How can a small protein cover a surface that is part oil and part charge? The site considered here, on the RNase P subunit p30 from Parvarchaeum, was mostly helical and mixed phenylalanines, tyrosines and leucines with glutamates and lysines. Burying nonpolar surface is generally favorable, but a polar group stripped of its water needs a new partner.

Target sequence: MKIDVVRENSTEILEKLKNLGFDSVFLLKEQKIKNLIKNKELDFKAYSGADYEFVIRKGKARFVYDLEVNGFFLNKGLCSKLKENKITVIFSFSSLEKSENMFKVYKNLLINGKLCNDYGVNCLYSSGSEKTSDIKSFFQLCAFAEEFGYNYKNLLKGMESIKKLE

Starting minibinder, 87 residues: SEEDEELIELQEQLEQLKENKRAIENSEGDDDEDDEDDEMKLRFNVFMARVGVPPTGLTPKQKKITLKALDERIKDLQEEIKRRKKR

Modelled complex:
Amino acid sequence: MKIDVVRENSTEILEKLKNLGFDSVFLLKEQKIKNLIKNKELDFKAYSGADYEFVIRKGKARFVYDLEVNGFFLNKGLCSKLKENKITVIFSFSSLEKSENMFKVYKNLLINGKLCNDYGVNCLYSSGSEKTSDIKSFFQLCAFAEEFGYNYKNLLKGMESIKKLE
Amino acid sequence: SEEDEELIELQEQLEQLKENKRAIENSEGDDDEDDEDDEMKLRFNVFMARVGVPPTGLTPKQKKITLKALDERIKDLQEEIKRRKKR
């Protein structure tokens, strides 16, 4: 089962991802998540902002995203809460590619990705596409996850987890 | 078929790697040796060259290491594509 998360509702993006064999495509925009193939908004909140610690500790969102963009570093306590509150962390490849300081984003992904894998936090590694040139194949998304210490078995488990929320 | 789709993807990856190699070969370098032996920076350069946007501003040593890694990956993909065509 192959899942991607994108940042724009574009017919061209959706058609290319379908042709690449993705089973589900989710739109992440304005702190909401929507299934583009089923054209159905999920009744779940996604969070990106200044208050990650509060959101994580209080379970105020089902997803957190853009940690790598906002320079937010997880720690053992926060990973324990992410798992306890069943919060999924979404990492986006486009965040890395489009950054003015790619290496800084890369270092954040190394720290957070390893912590999430070590503590069994559910993660999605996604393209974050805003245009068709941002699209990554499933094999590229697997390589993205593996670079940051997130093994393939955990990646599949994470994808199954979000599929169940449809 | 799913096997045909996987072969097409491997061929597309191979072409992308060749494009990234050419971009790095033609890129302007950086003579700042302070970063040259940073193991994490070298790992980052190789990863981006394989999967993402090819890095720029590489020192001569960083460029050499990154291009070597790309050549090894290109060779591996070419052999995998050859194996799949024989099935």
């Amino acid at each position: 089962m192959k899942i991607d998360v994108v940042r724009e509702n574009s017919t061209e993006i959706l058609e290319k991802l379908k042709n690449l064999g993705f089973d589900s495509v989710f739109l992440l925009k304005e702190q909401k998540i929507k299934n583009l193939i089923k054209n159905k908004e999920l009744d779940f909140k996604a969070y990106s902002g200044a208050d990650y610690e509060f959101v994580i500790r209080k379970g105020k969102a089902r997803f957190v995203y853009d940690l790598e963009v906002n320079g937010f570093f997880l720690n053992k306590g926060l990973c324990s809460k992410l798992k306890e509150n069943k919060i999924t962390v979404i990492f986006s490849f486009s965040s890395l590619e489009k950054s003015e300081n790619m290496f800084k984003v890369y270092k954040n992904l190394l720290i957070n990705g390893k912590l999430c894998n070590d503590y069994g936090v559910n993660c999605l590694y996604s393209s974050g596409s805003e245009k068709t040139s941002d699209i990554k194949s499933f094999f590229q998304l697997c390589a993205f996850a593996e670079e940051f210490g997130y093994n393939y078995k955990n990646l599949l488990k994470g994808m199954e987890s979000i599929k169940k929320l449809e | 078929s799913e096997e045909d789709e996987e072969l097409i993807e491997l061929q597309e990856q191979l072409e992308q790697l060749k494009e990234n190699k050419r971009a790095i070969e033609n890129s302007e370098g950086d003579d700042d040796e302070d970063d040259e032996d940073d193991e994490m920076k070298l790992r980052f350069n190789v990863f981006m060259a394989r999967v993402g946007v090819p890095p720029t501003g590489l020192t001569p040593k960083q460029k050499k290491i990154t291009l070597k890694a790309l050549d090894e990956r290109i060779k591996d993909l070419q052999e995998e594509i050859k194996r799949r065509k024989k099935r």

All structures were computer models, and effects on binding were predicted from them rather than measured. Each round made replacements in the incumbent, the best design up to that point. Residues belong to the binder unless labelled as the target's.

## Round 1: positions 6 and 12

The Glu6Tyr, Glu12Gln variant was predicted to associate about as readily as the starting design, which remained the incumbent. On helix 1, Tyr6 lay against target Phe139 as the glutamate had, and Gln13 joined it. Position 12, previously free, only grazed target Leu20. Offering an aromatic neighbor to the target's ring was apparently not enough.

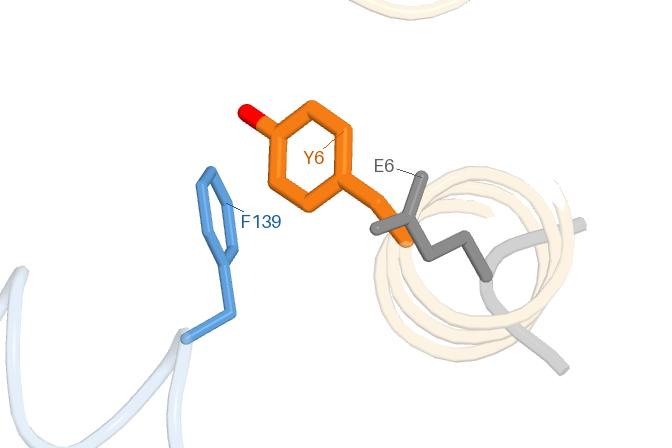
Glu6Tyr beside target Phe139, with the old side chain gray, the new one orange and the target blue. Each close-up shows one of several predicted models, with close polar atoms joined by dashes; the description keeps to bonds found in a majority of the models.

## Round 2: positions 6, 41 and 51

The Glu6Tyr, Lys41Tyr, Val51Met variant was expected to bind less avidly than the incumbent and was dropped. On helix 2, Tyr41 kept the lysine's contact with target Phe103, while Met51 added target Gln140 to the valine's contact with target Phe93. However, Tyr6 only brushed target Phe139, Glu9 left it, and the Val53 backbone lost its hydrogen bond to target Glu97. These losses may have outweighed the added packing.

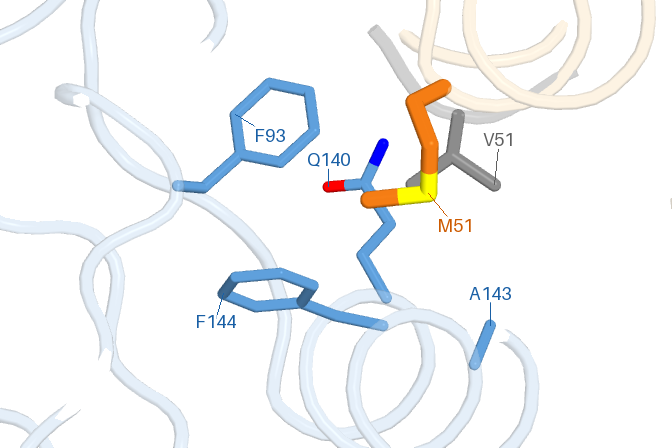
Val51Met among target Phe93, Gln140, Ala143 and Phe144.

## Round 3: positions 6, 9 and 12

Together, Glu6Tyr, Glu9Val and Glu12Gln seemed to help predicted binding greatly, and all three were carried forward. Where Glu9 had touched only target Phe139, Val9 nestled against target Phe138, Phe139 and Cys142. Tyr6 moved to target Tyr152 and hydrogen-bonded to target Glu146. Gln12 and Gln13 settled against target Phe139, with Gln13 also bonding to its backbone, although Val53 let go of target Glu97.

Only Glu9Val distinguished this variant from round 1, so it made the difference in this background. A small hydrocarbon probably suited the nonpolar patch better than a carboxylate, which is costly to dehydrate.

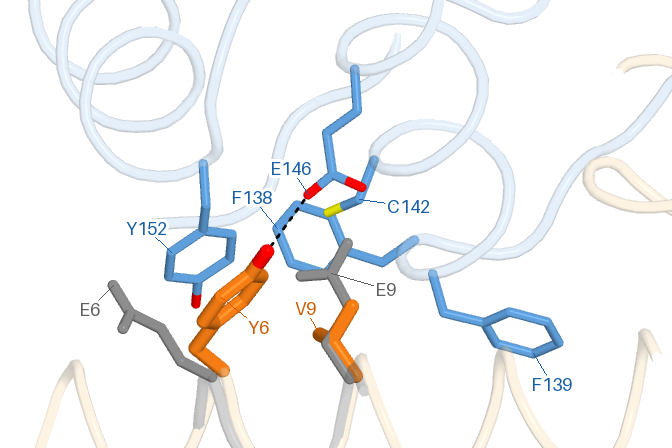
Glu9Val and Glu6Tyr with target Phe138, Phe139, Cys142, Glu146 and Tyr152, the old binder superimposed on the new pose.

## Round 4: positions 6 and 47

For Tyr6Leu with Phe47Leu, the computed verdict was a severely impaired binder, and the incumbent stayed. Leu6 still met target Tyr152 but could not hydrogen-bond to target Glu146. On helix 2, Phe47 had sat among target Phe93, Leu96, Tyr106, Phe144, Glu147 and Phe148; leucine lost target Phe93, Leu96 and Phe144. It probably underfilled this aromatic pocket, though either replacement could have contributed.

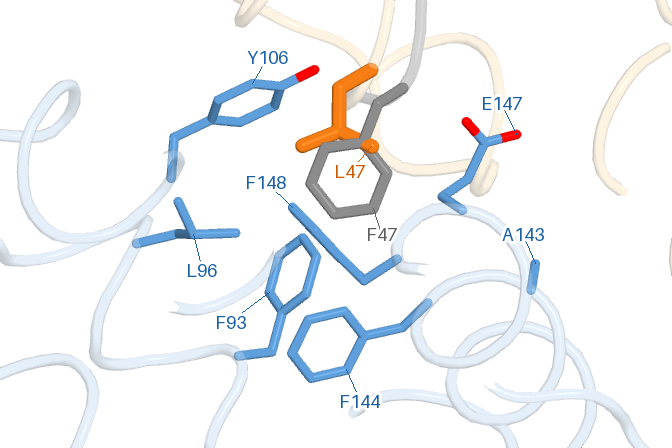
Phe47Leu among target Phe93, Leu96, Tyr106, Phe144, Glu147 and Phe148.

## Round 5: positions 6 and 43

With Tyr6Leu and Arg43Phe, the binder was predicted to associate less readily than the incumbent and was set aside. Leu6 again lacked the tyrosine's hydrogen bond. Arg43, on helix 2, had hydrogen-bonded to target Tyr106 and held target Glu147 by both a salt bridge and a backbone hydrogen bond. Phenylalanine traded these for packing against target Met102, Phe103 and Tyr106, which apparently did not repay the variant's polar losses.

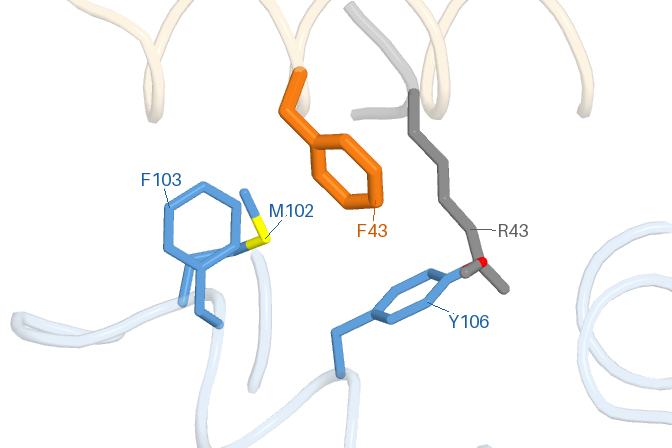
Arg43Phe with target Met102, Phe103 and Tyr106, the old binder superimposed on the new pose.

## Round 6: positions 2, 38 and 50

The Glu2Trp, Asp38Leu, Arg50Glu variant was expected to bind less avidly than the incumbent and was not kept. On helix 1, Trp2 retained target Tyr152 and Leu156 and added target Lys153. Loop position 38 had no lasting contact either way. On helix 2, Glu50 touched target Ala143 but put a negative charge beside target Glu147, the arginine's former salt-bridge partner. Repulsion was a plausible cause, though not an isolated one.

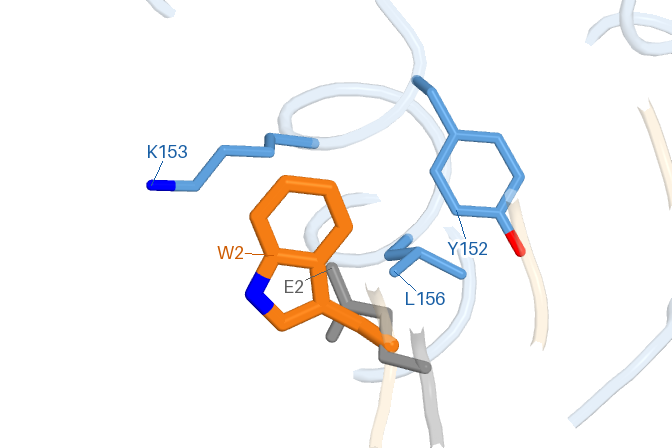
Glu2Trp beside target Tyr152, Lys153 and Leu156.

## Round 7: positions 2, 16 and 50

Glu2Gln, Gln16Arg and Arg50Tyr seemed to hurt predicted binding badly, leaving the incumbent in place. The variant could not be positioned reliably, so its contacts were unknown. Previously, Glu2 had rested on target Tyr152 and Leu156, Gln16 on helix 1 had touched target Phe139 and hydrogen-bonded to target Gln140, and Arg50 had paired with target Glu147. Disturbing both helices at once may have been too costly.

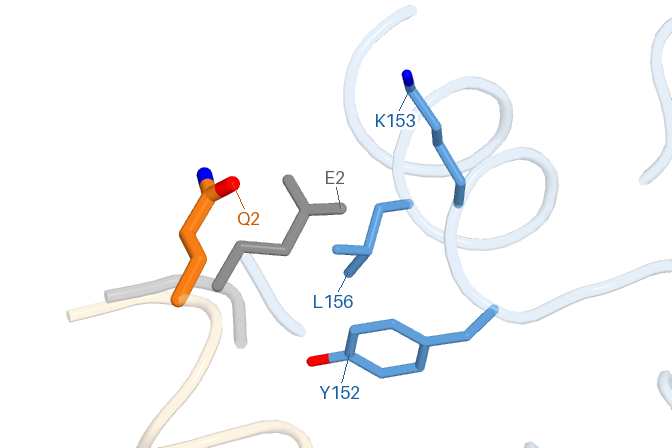
Glu2Gln near target Tyr152, Lys153 and Leu156, the variant superimposed on the earlier design's pose.

## Round 8: positions 2, 43 and 51

The computed verdict on Glu2Ala, Arg43Gln and Val51Leu was a far weaker binder, and none was retained. Again, no trustworthy arrangement emerged. Alanine offered less surface than Glu2, and neutral glutamine could not reproduce the salt bridge to target Glu147. Leucine might also have fitted poorly where valine had met target Phe93 and Ala143, but these explanations remained conjecture.

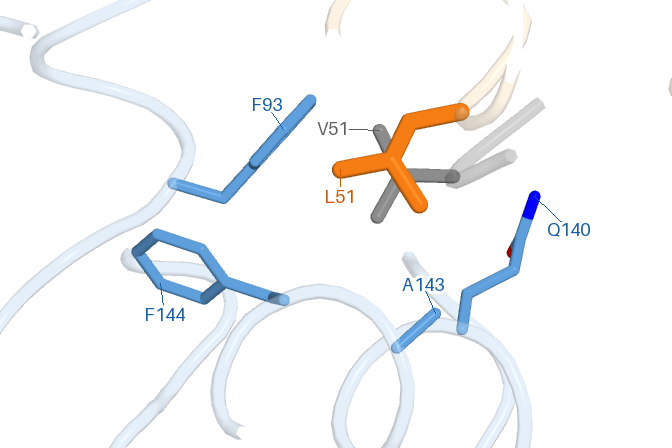
Val51Leu with target Phe93, Gln140, Ala143 and Phe144.

## Round 9: positions 15 and 76

The Glu15Ala, Asp76Lys variant was predicted to associate more readily and became the incumbent. Neither position, on helices 1 and 3 respectively, steadily touched the target before or after. The only addition was Gln16 packing against target Gln140, so contacts explained little. Alanine may have steadied its helix, or the binder's reduced negative charge may have suited the target's glutamates.

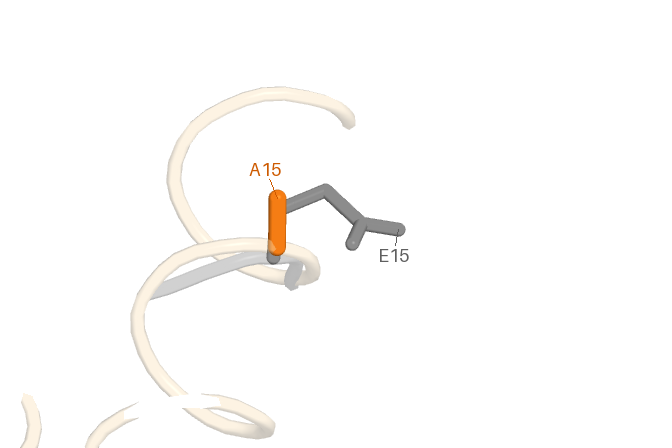
Glu15Ala, with no target residue near enough to draw.

## Round 10: positions 22 and 41

The Arg22Lys, Lys41Tyr variant was expected to bind about as well as the incumbent, which stayed. Position 22 on helix 1 remained outside the interface. Tyr41 leaned on target Phe103, which lysine had only skimmed, suggesting that extra coverage there was worth little.

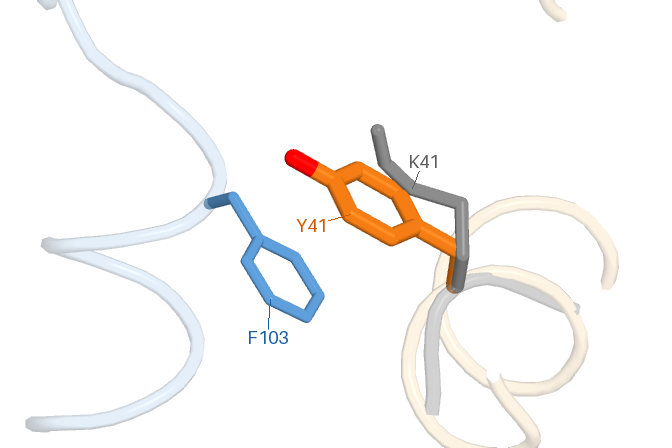
Lys41Tyr beside target Phe103.

## Round 11: positions 40 and 41

Met40Leu with Lys41Tyr seemed to do essentially nothing to predicted binding, and neither was adopted. On helix 2, Leu40 kept the methionine's contacts with target Phe103 and Tyr106 while exchanging target Leu110 for target Lys107. Tyr41 again met target Phe103. Either nonpolar side chain apparently served at position 40.

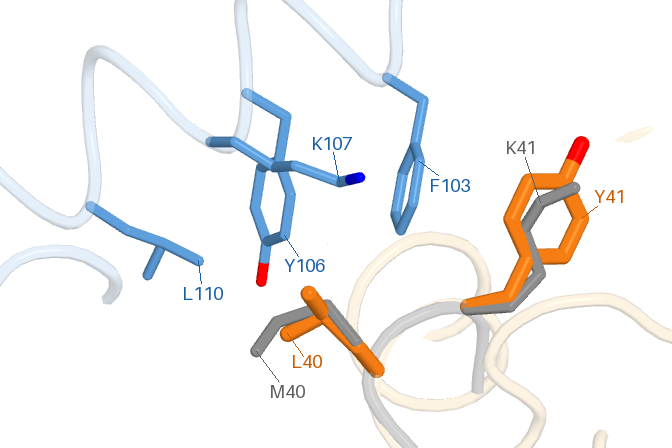
Met40Leu and Lys41Tyr with target Phe103, Tyr106, Lys107 and Leu110.

## Round 12: positions 38, 40 and 41

For Asp38Met, Met40Leu and Lys41Tyr, the computed verdict was a severely impaired binder, and it was discarded. Positions 40 and 41 made the same contacts as in round 11, pointing to Asp38Met as the cause. Neither residue at 38 steadily touched the target, yet Gln16 lost its packing against target Gln140, and Phe44 lost target Leu96. The effect was presumably indirect: aspartate often stabilizes turns and helix starts, and may have done so ahead of helix 2.

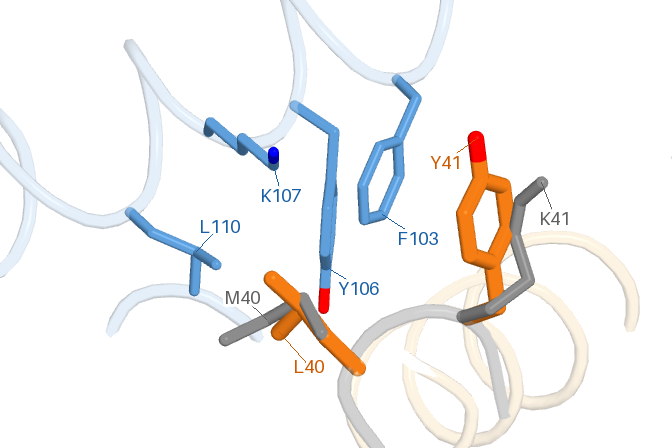
Met40Leu and Lys41Tyr in this variant, beside target Phe103, Tyr106, Lys107 and Leu110.

## Round 13: positions 5 and 44

With Glu5Gln and Phe44Ile, the binder was predicted to associate less readily, so the incumbent stood. On helix 1, Gln5 gave up a salt bridge to target Lys2, merely grazing it and target Tyr152. On helix 2, Ile44 kept target Met102, Phe103 and Tyr106 but no longer reached target Leu96. Arg43 also lost its bond to the backbone of target Glu147. Both lost charge and shorter reach may have mattered.

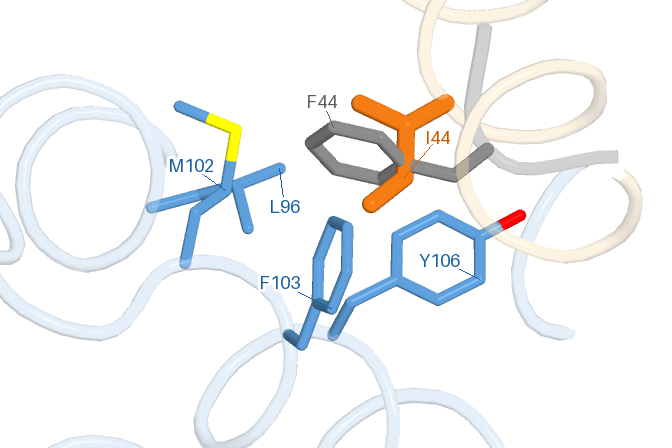
Phe44Ile among target Leu96, Met102, Phe103 and Tyr106.

## Round 14: positions 47 and 51

The Phe47Leu, Val51Met variant was expected to bind less avidly than the incumbent and was dropped. Met51 preserved the valine's contacts and added target Phe144, but Leu47 lost target Leu96, Tyr106 and Phe144. A longer neighbor apparently could not make up for the missing ring.

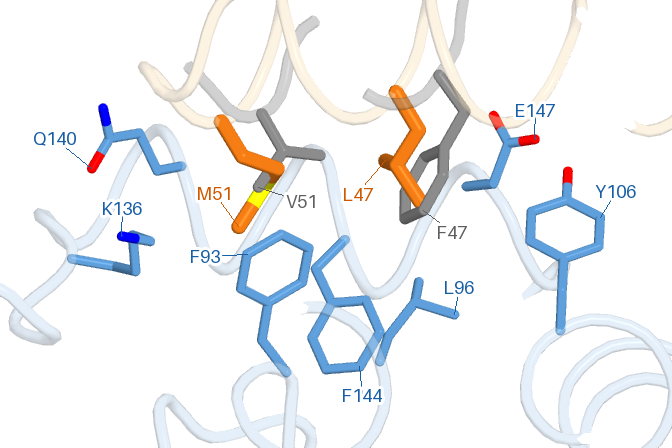
Phe47Leu and Val51Met with target Phe93, Leu96, Tyr106, Lys136, Gln140, Phe144 and Glu147.

## Round 15: positions 47 and 53

Phe47Met with Val53Phe seemed to hurt predicted binding greatly, and the incumbent remained. Met47 lost target Phe144 and Phe148. In the loop, Phe53 kept target Phe93 and gained target Lys136, while Gln16 parted from target Gln140. Flexible methionine may have filled the pocket poorly, or the bulkier loop may have shifted the binder.

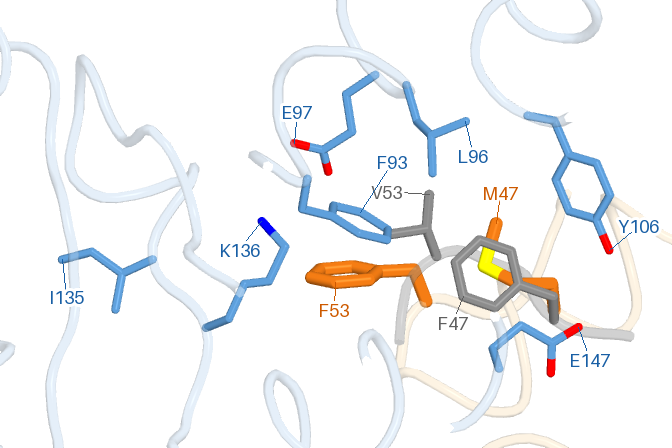
Phe47Met and Val53Phe with target Phe93, Leu96, Tyr106, Lys136 and Glu147.

## Round 16: positions 5 and 44 revisited

The computed verdict on Glu5Gln with Phe44Val was a far weaker binder than the incumbent, and it was not kept. Gln5 again lacked the salt bridge, Val44 held only target Met102, and hydrogen bonds from Arg43 to target Tyr106 and from Gln16 to target Gln140 disappeared. Since round 13 shared Glu5Gln, the steeper decline traced to valine in place of isoleucine, probably because it was too short to span the patch.

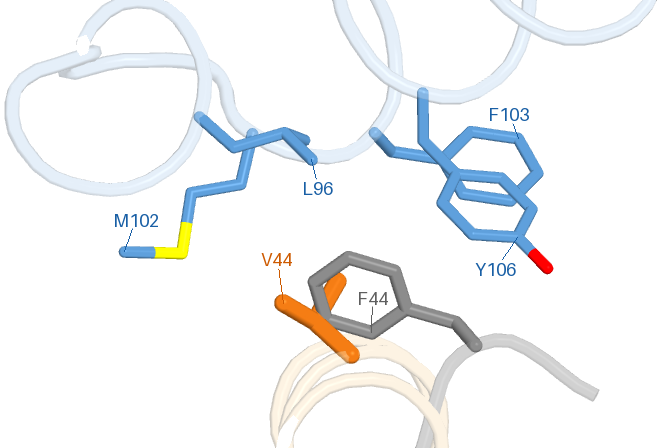
Phe44Val among target Leu96, Met102, Phe103 and Tyr106.

## What the target wanted

The best design came from round 9. It carried Glu6Tyr, Glu9Val, Glu12Gln, Glu15Ala and Asp76Lys, had a confidently modelled interface, and was predicted to bind far better than the start.

Final sequence: SEEDEYLIVLQQQLAQLKENKRAIENSEGDDDEDDEDDEMKLRFNVFMARVGVPPTGLTPKQKKITLKALDERIKKLQEEIKRRKKR

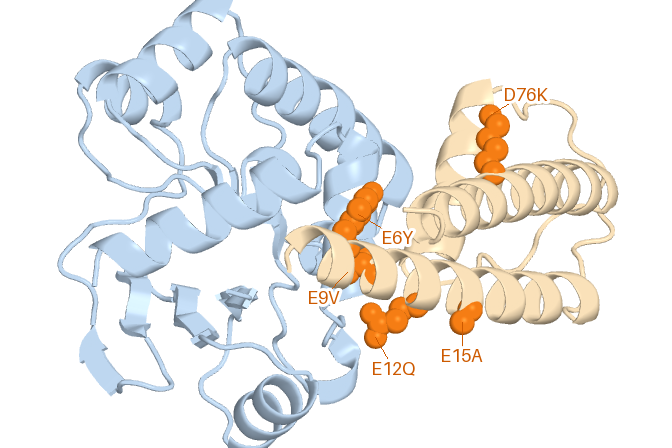
The final complex, with the target pale blue, the binder pale orange and side chains differing from the start as orange spheres.

The predictions favored nonpolar anchors on two helices. On helix 1, the clearest gain came from valine at 9 against target Phe138, Phe139 and Cys142, accompanied by Tyr6 and glutamines at 12, 13 and 16. On helix 2, they favored phenylalanines at 44 and 47 in the aromatic surface around target Tyr106, with methionine or leucine at 40 and compact valine at 51.

Around these anchors, they favored complementary charges: Arg43 and Arg50 facing target Glu147, Arg50 and Arg73 facing target Glu146, and Glu5 facing target Lys2. Away from the interface, they favored keeping Asp38 and combining Ala15 with Lys76.

The things to avoid were a carboxylate at 9, smaller side chains at 44 or 47, loss of the arginine at 43 or 50, and a nonpolar residue at 38, although most of these warnings rested on replacements made in combination.